The target was Immunity protein 51, a bacterial protein. Its binding site lay across a set of β-strands and the loops beside them, and the binder was a helical minibinder of 74 residues.

Target sequence: MAKKNEFAPCQLLEHEDGTFSLLFTDFDTTADTFEELDQEGGGYGWHGVVDALVRMRAPKLKKKLSYDPEASMFVALSKDKDALRQVAELIASAVADPELLKEAITKADPDLMD

Starting binder sequence: SEEERRRREEAARTAGILMGHAMRMALKMPSKEAALKELKKLLEQLLDNFADDPAFVEALKEAYEEGKRLIEAQ

Predicted starting complex, target first:
Amino acid sequence: MAKKNEFAPCQLLEHEDGTFSLLFTDFDTTADTFEELDQEGGGYGWHGVVDALVRMRAPKLKKKLSYDPEASMFVALSKDKDALRQVAELIASAVADPELLKEAITKADPDLMD
Amino acid sequence: SEEERRRREEAARTAGILMGHAMRMALKMPSKEAALKELKKLLEQLLDNFADDPAFVEALKEAYEEGKRLIEAQ
């Protein structure tokens, strides 16, 4: 039985210096939800959402994360692979649950969303 | 088909974005040789995630070759 990407819908990259990147680009299925709240659902939108989800559900992760989003890609960086796995799980939850995503958008720091 | 063309264009765009990140991380390595080696290792990790999507696999390989050329030209 083949092992699936445990970071889905994100991609995890391990770098030689022992740091990790968590990448998320699959924005199409959530675009309507962001648009309903007058936000763009790209990498900056997801930066705001992830920051909010961390505050809501896993605040101890905040010190372990840094973010480097682009318009077309959300990026989180950490030396702690498990922290990024938890971020991937938060993203997966929000992709699967439009009401959770709406709550996170509403609670997001607007300075991060642009 | 039109649908297949659209999917291939999106695969190329997304693969370029993902490999762009891999390129930026590889360029943090201390030499050109280390950067090329790291870029290939990052490609292999991405290919593992998309093994069941041939169009995306080809798009990733094409983006990798462009990144490789750019590093070699430095």

The site combined nonpolar target residues (L13, L23, M73 and V75) with polar ones (Q11, H15 and S21) and acidic ones (E14, E16 and E70). Binder helix 1 covered the region around target S21, L23 and M73, while helix 2 ran along the stretch from target Q11 to E16. All structures and binding outcomes described here were computed, not measured.

## Variant 1: L46K

Predicted affinity following L46K turned out lower than that of the starting design. In helix 2, binder L46 had rested against target L13. The lysine instead formed a hydrogen bond to the backbone of target L12, and helix 1 contacts shifted, with binder I17 leaving target S72 and M73 and binder L18 leaving target L23. The new polar bond apparently did not repay the lost nonpolar packing, and the starting design remained the current lead.

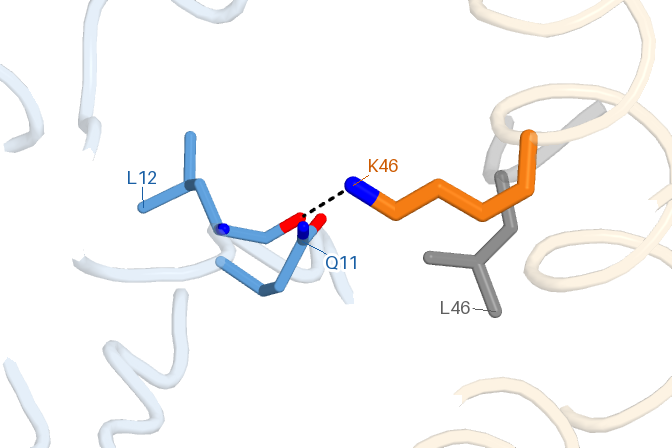
L46K beside target Q11 and L12, with the old binder laid onto the new pose, the old side chain in gray, the new one in orange and target residues in blue. These views use one predicted model apiece and draw its polar contacts as dashes; some don't hold up in repeat predictions, and the text doesn't count them.

## Variant 2: Q45H

The Q45H variant was predicted to bind the target far worse. Binder Q45, in helix 2, had lain against target L13 and E14 and hydrogen-bonded to the E14 backbone. Histidine kept only the L13 contact. Its rigid ring probably could not place a polar group where the flexible glutamine had, and new contacts from binder K37 and E38 did not compensate.

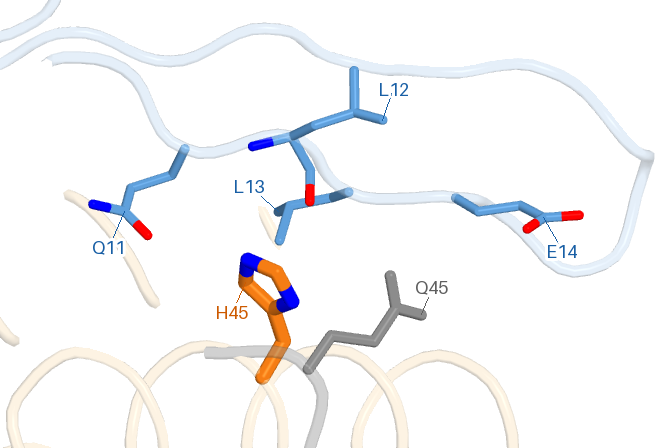
Q45H beside target Q11, L12, L13 and E14.

## Variant 3: E38Y

In the model, E38Y rendered the binder far less potent at binding than the current lead. Binder E38, in helix 2, had hydrogen-bonded to the backbone of target E16 despite their like charges. Tyrosine kept that bond, removed the repulsion and added a hydrogen bond to target H15. However, binder M29 lost touch with target E16, and binder L42 with target H15. The bulky ring may have disturbed its neighbours, although the contacts did not fully explain so large a decline.

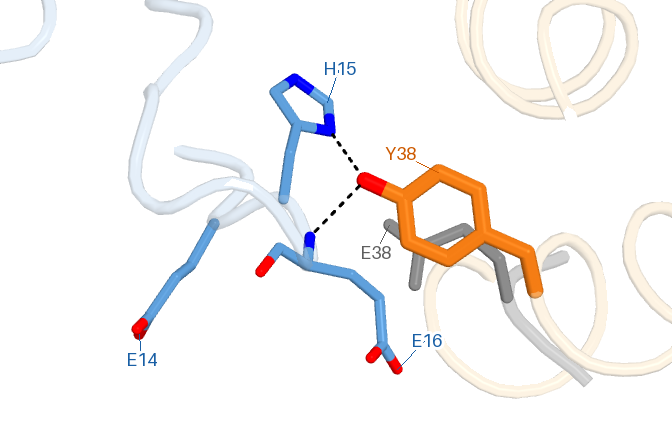
E38Y beside target E14, H15 and E16.

## Variant 4: L46R

With L46R present, the binder's hold on the target was expected to loosen greatly. The complex could not be modelled reliably, so no contacts could be assigned to the arginine. As with lysine, a long, charged side chain seemed a poor substitute for leucine against the nonpolar target L13.

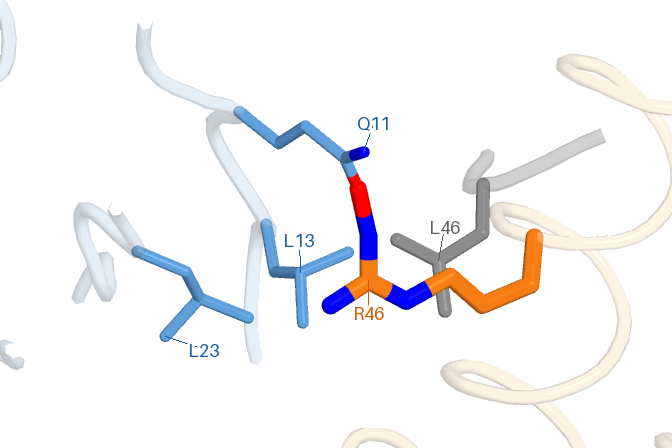
L46R with target Q11, L13 and L23.

## Variant 5: K41S

Predicted engagement of the target by the K41S variant intensified. Binder K41, in helix 2, had formed a salt bridge with target E16, whereas serine only grazed target E14 and E16. Binder K37, one turn away, took over the bridge, and binder E38 gained a hydrogen bond to target H15, although binder M29 lost its contact with E16. The smaller side chain may have let its neighbours settle more favorably. This variant became the current lead.

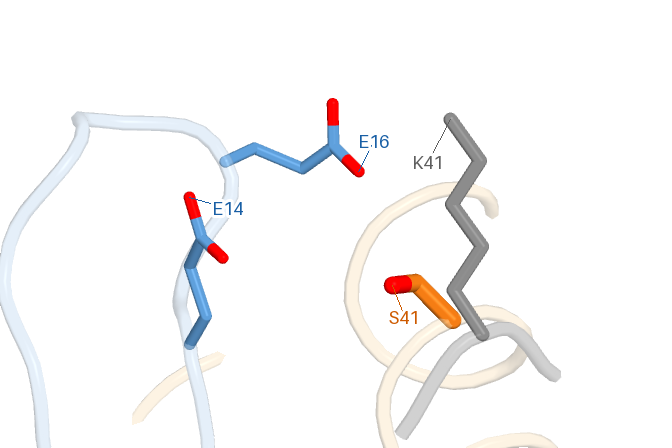
K41S beside target E14 and E16.

## Variant 6: Q45V and L46K

Together, Q45V and L46K yielded a binder computed to grip the target much less firmly than the current lead. Both helix 2 positions lost their packing against target L13, and valine, with no polar side-chain group, could not keep the hydrogen bond to the target E14 backbone. The valine merely brushed target L23, and the lysine target Q11. Either edit could have contributed to the decline, and neither was kept.

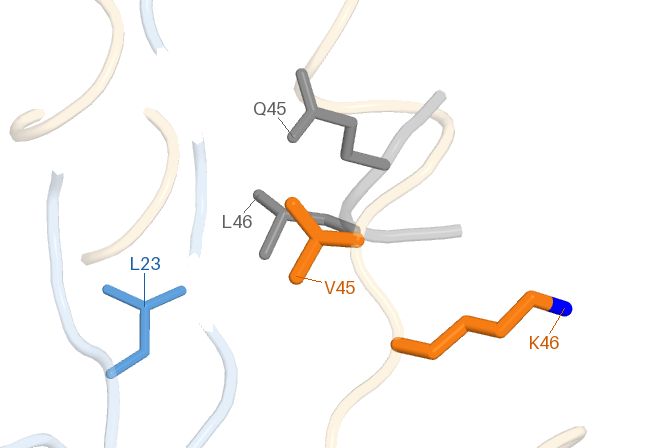
Q45V and L46K with target L23, the old binder laid onto the new pose.

## Variant 7: F56M

Computed affinity following F56M turned out higher. Binder position 56 lay in helix 3, where neither residue made a lasting contact with the target. The only contact gained was between binder L46 and target Q11. The flexible methionine may have adjusted packing among the binder's helices, but the contacts did not establish a cause. F56M joined K41S in the current lead.

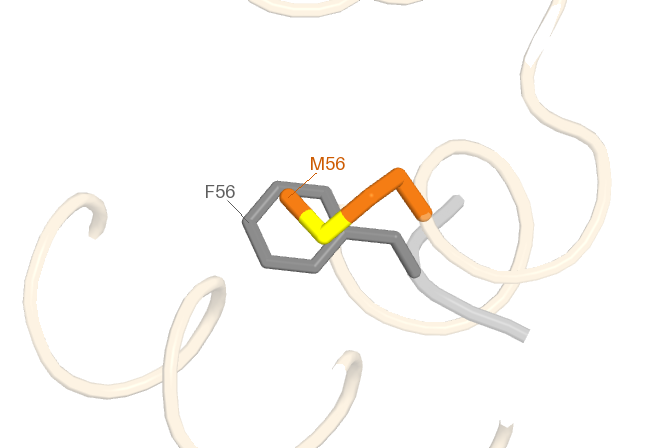
F56M, with no target residue close enough to be drawn.

## Variant 8: E38K

The E38K variant probably bound worse, according to the prediction. Reversing the charge near target E16 might have been expected to help, yet the lysine formed no salt bridge. It kept the contacts with target H15 while losing both the packing against E16 and the hydrogen bond to its backbone. The fit of glutamate at this position seemed to outweigh the cost of its charge.

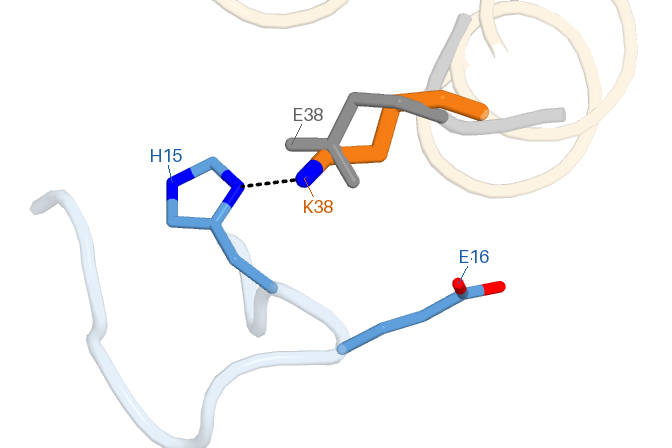
E38K beside target H15 and E16.

## Variant 9: K37H

K37H left the binder, as modelled, about as potent at binding as the current lead. In helix 2, the salt bridge from binder K37 to target E16 became a hydrogen bond from histidine, and binder M29 regained contact with E16. A polar partner apparently served about as well as a charged one. The edit was not carried forward.

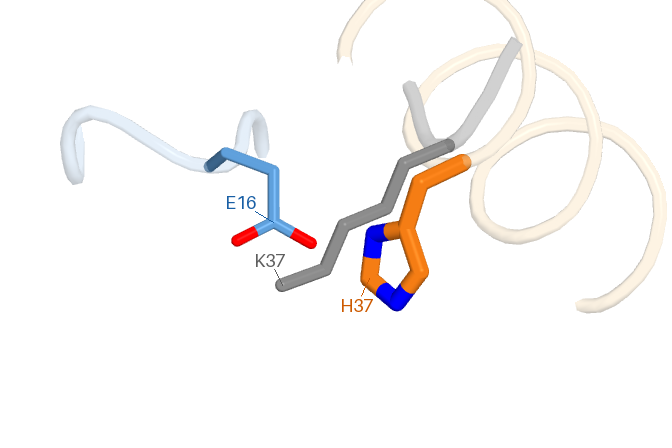
K37H beside target E16.

## Variant 10: H21M and S41H

With H21M and S41H present, the binder's predicted hold loosened sharply. Binder H21, in helix 1, had hydrogen-bonded to target S21 while lying against target L23 and M73. Methionine retained the nonpolar contacts and reached target V75, but lost the bond. Binder H41 bonded to the target E14 backbone, while packing between binder E38 and target H15 disappeared. The missing S21 bond and renewed bulk at position 41 were both plausible causes, and this variant could not separate them.

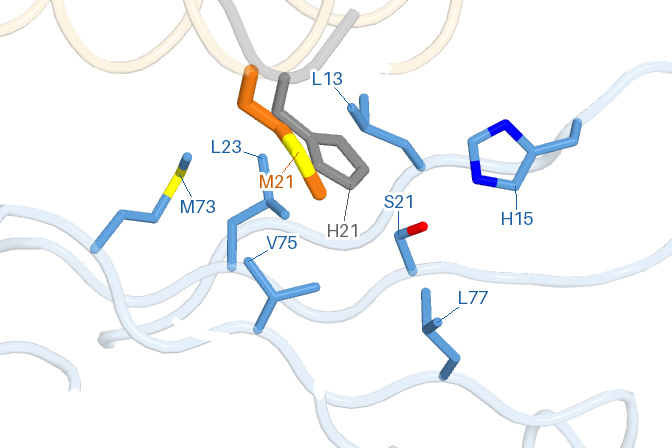
H21M among target residues including S21, L23, M73 and V75.

## Variant 11: R24N and F50S

Modelled engagement by the variant carrying R24N and F50S waned. In helix 1, asparagine scarcely reached target E70, with which binder R24 had formed a salt bridge. In helix 2, serine gave up the packing of binder F50 against target Q11, and binder L46 also lost Q11. Because two regions changed at once, the decline could not be assigned to either edit.

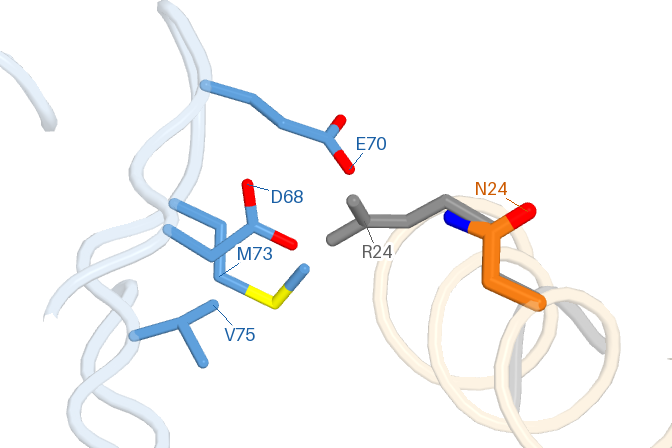
R24N with target D68, E70, M73 and V75.

## Variant 12: A51N

A51N yielded a binder expected to grip the target about as firmly as the current lead. Binder A51, in the loop after helix 2, had made no persistent target contact. Asparagine lightly touched target A2 and K3, while binder D52 met target A2 and binder M29 met target E16. These peripheral contacts seemed to add little, and the edit was not retained.

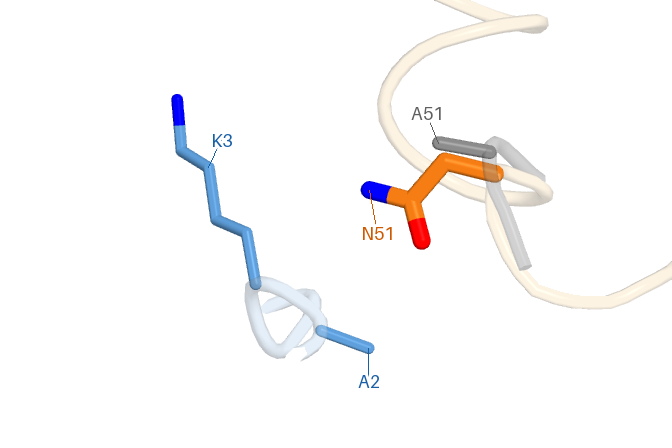
A51N beside target A2 and K3.

## Variant 13: H21W

Predicted affinity following H21W turned out lower. Tryptophan kept the histidine's packing against target S21, L23 and M73 and extended it to target L13 and H15, but made no hydrogen bond to S21. As with methionine, this suggested that wider packing did not make up for leaving the target serine without its partner.

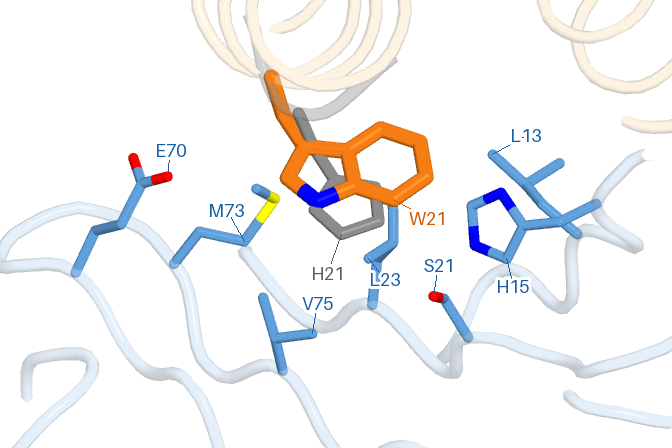
H21W among target residues including L13, H15, S21, L23 and M73.

## Variant 14: H21Y and L42S

The variant with H21Y and L42S was predicted to bind better. Tyrosine preserved the hydrogen bond to target S21 and the packing against L23 and M73, and also reached target V75. An aromatic ring bearing a hydroxyl group plausibly suited a serine surrounded by nonpolar residues. In helix 2, binder S42 still touched target L13 but lost the leucine's contact with target H15, while binder D52 gained contact with target A2. Neither edit was tested alone, so the gain belonged to the pair, and both entered the current lead.

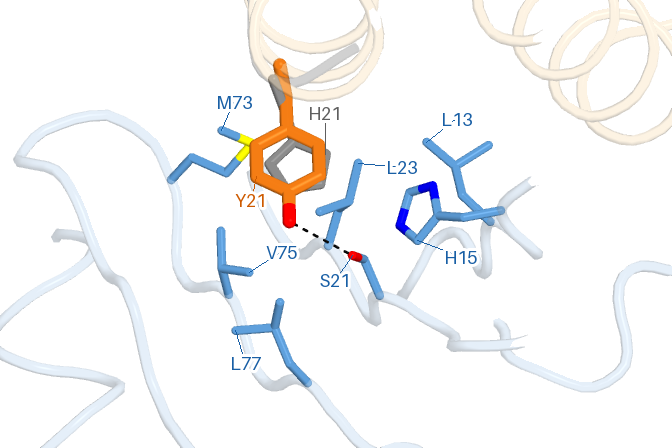
H21Y among target residues including S21, L23, M73 and V75.

## Variant 15: R24M and K37H

R24M and K37H left the binder, by computation, about as potent at binding as the current lead. Binder M24 lost the salt bridge to target E70 and only skimmed target D68, while binder H37 again replaced the bridge to target E16 with a hydrogen bond. Since K37H alone had changed little, the R24 bridge also appeared dispensable. This hinted that F50S had mattered in variant 11, although asparagine and methionine need not behave alike at position 24. The current lead was retained.

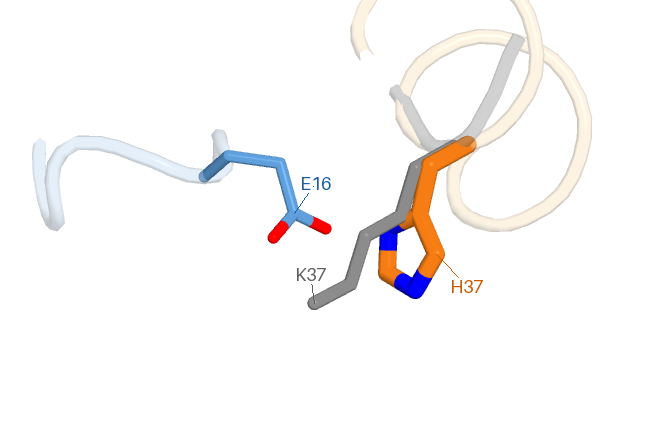
K37H beside target E16.

## Variant 16: Y21K and N49V

With Y21K and N49V present, the binder's hold was expected to loosen greatly. Binder K21 left target S21 and L23 and formed salt bridges with target D68 and E70, while binder I17 lost target S72. In helix 2, valine touched target Q11 but lacked the asparagine's hydrogen bond to it and its contact with target N5. The new salt bridges apparently did not offset the combined losses, and neither edit was kept.

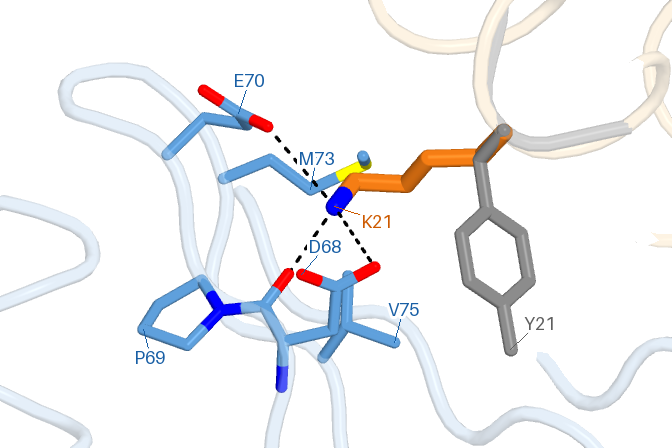
Y21K with target D68, P69, E70, M73 and V75, the old binder laid onto the new pose.

## The resulting design

The best design was variant 14, which carried H21Y, K41S, L42S and F56M. It was predicted to bind far better than the starting design, and its interface was modelled with confidence.

Final binder sequence: SEEERRRREEAARTAGILMGYAMRMALKMPSKEAALKELKSSLEQLLDNFADDPAMVEALKEAYEEGKRLIEAQ

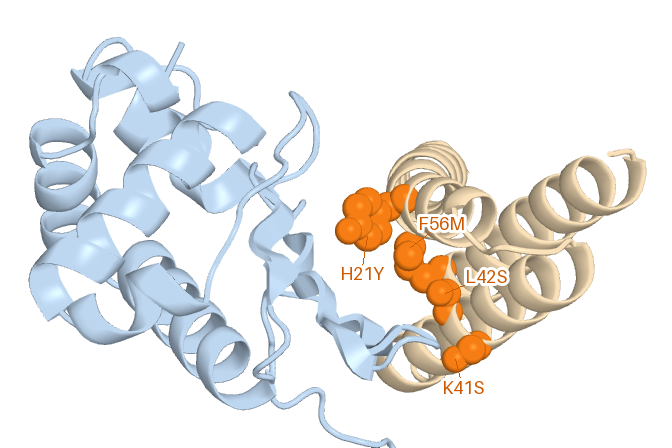
The whole final complex, with the target in pale blue, the binder in pale orange and side chains that differ from the start as orange spheres.

On helix 1, the predictions favored a ring at binder position 21 that could hydrogen-bond to target S21 while packing against L23 and M73, as tyrosine and histidine did. Nonpolar binder I17, L18 and M25 flanked this contact but were never varied. On helix 2, they favored glutamate at 38 against target H15 and E16, glutamine at 45 for the E14 backbone, and leucine at 46 against L13. Binder N49 and F50 met target Q11, although the evidence for keeping them came only from paired edits.

The predictions also favored a small serine at binder position 41, methionine at 56 away from the interface, and serine at 42 when paired with Y21. They tolerated histidine at 37, asparagine at 51 and, alongside H37, methionine at 24. They disfavored positive charge at 46, tyrosine or lysine at 38, and variants that gave up the hydrogen bonds at 21 or 45. Despite the acidic residues around this site, well-placed hydrogen bonds and nonpolar packing appeared to count for more than salt bridges.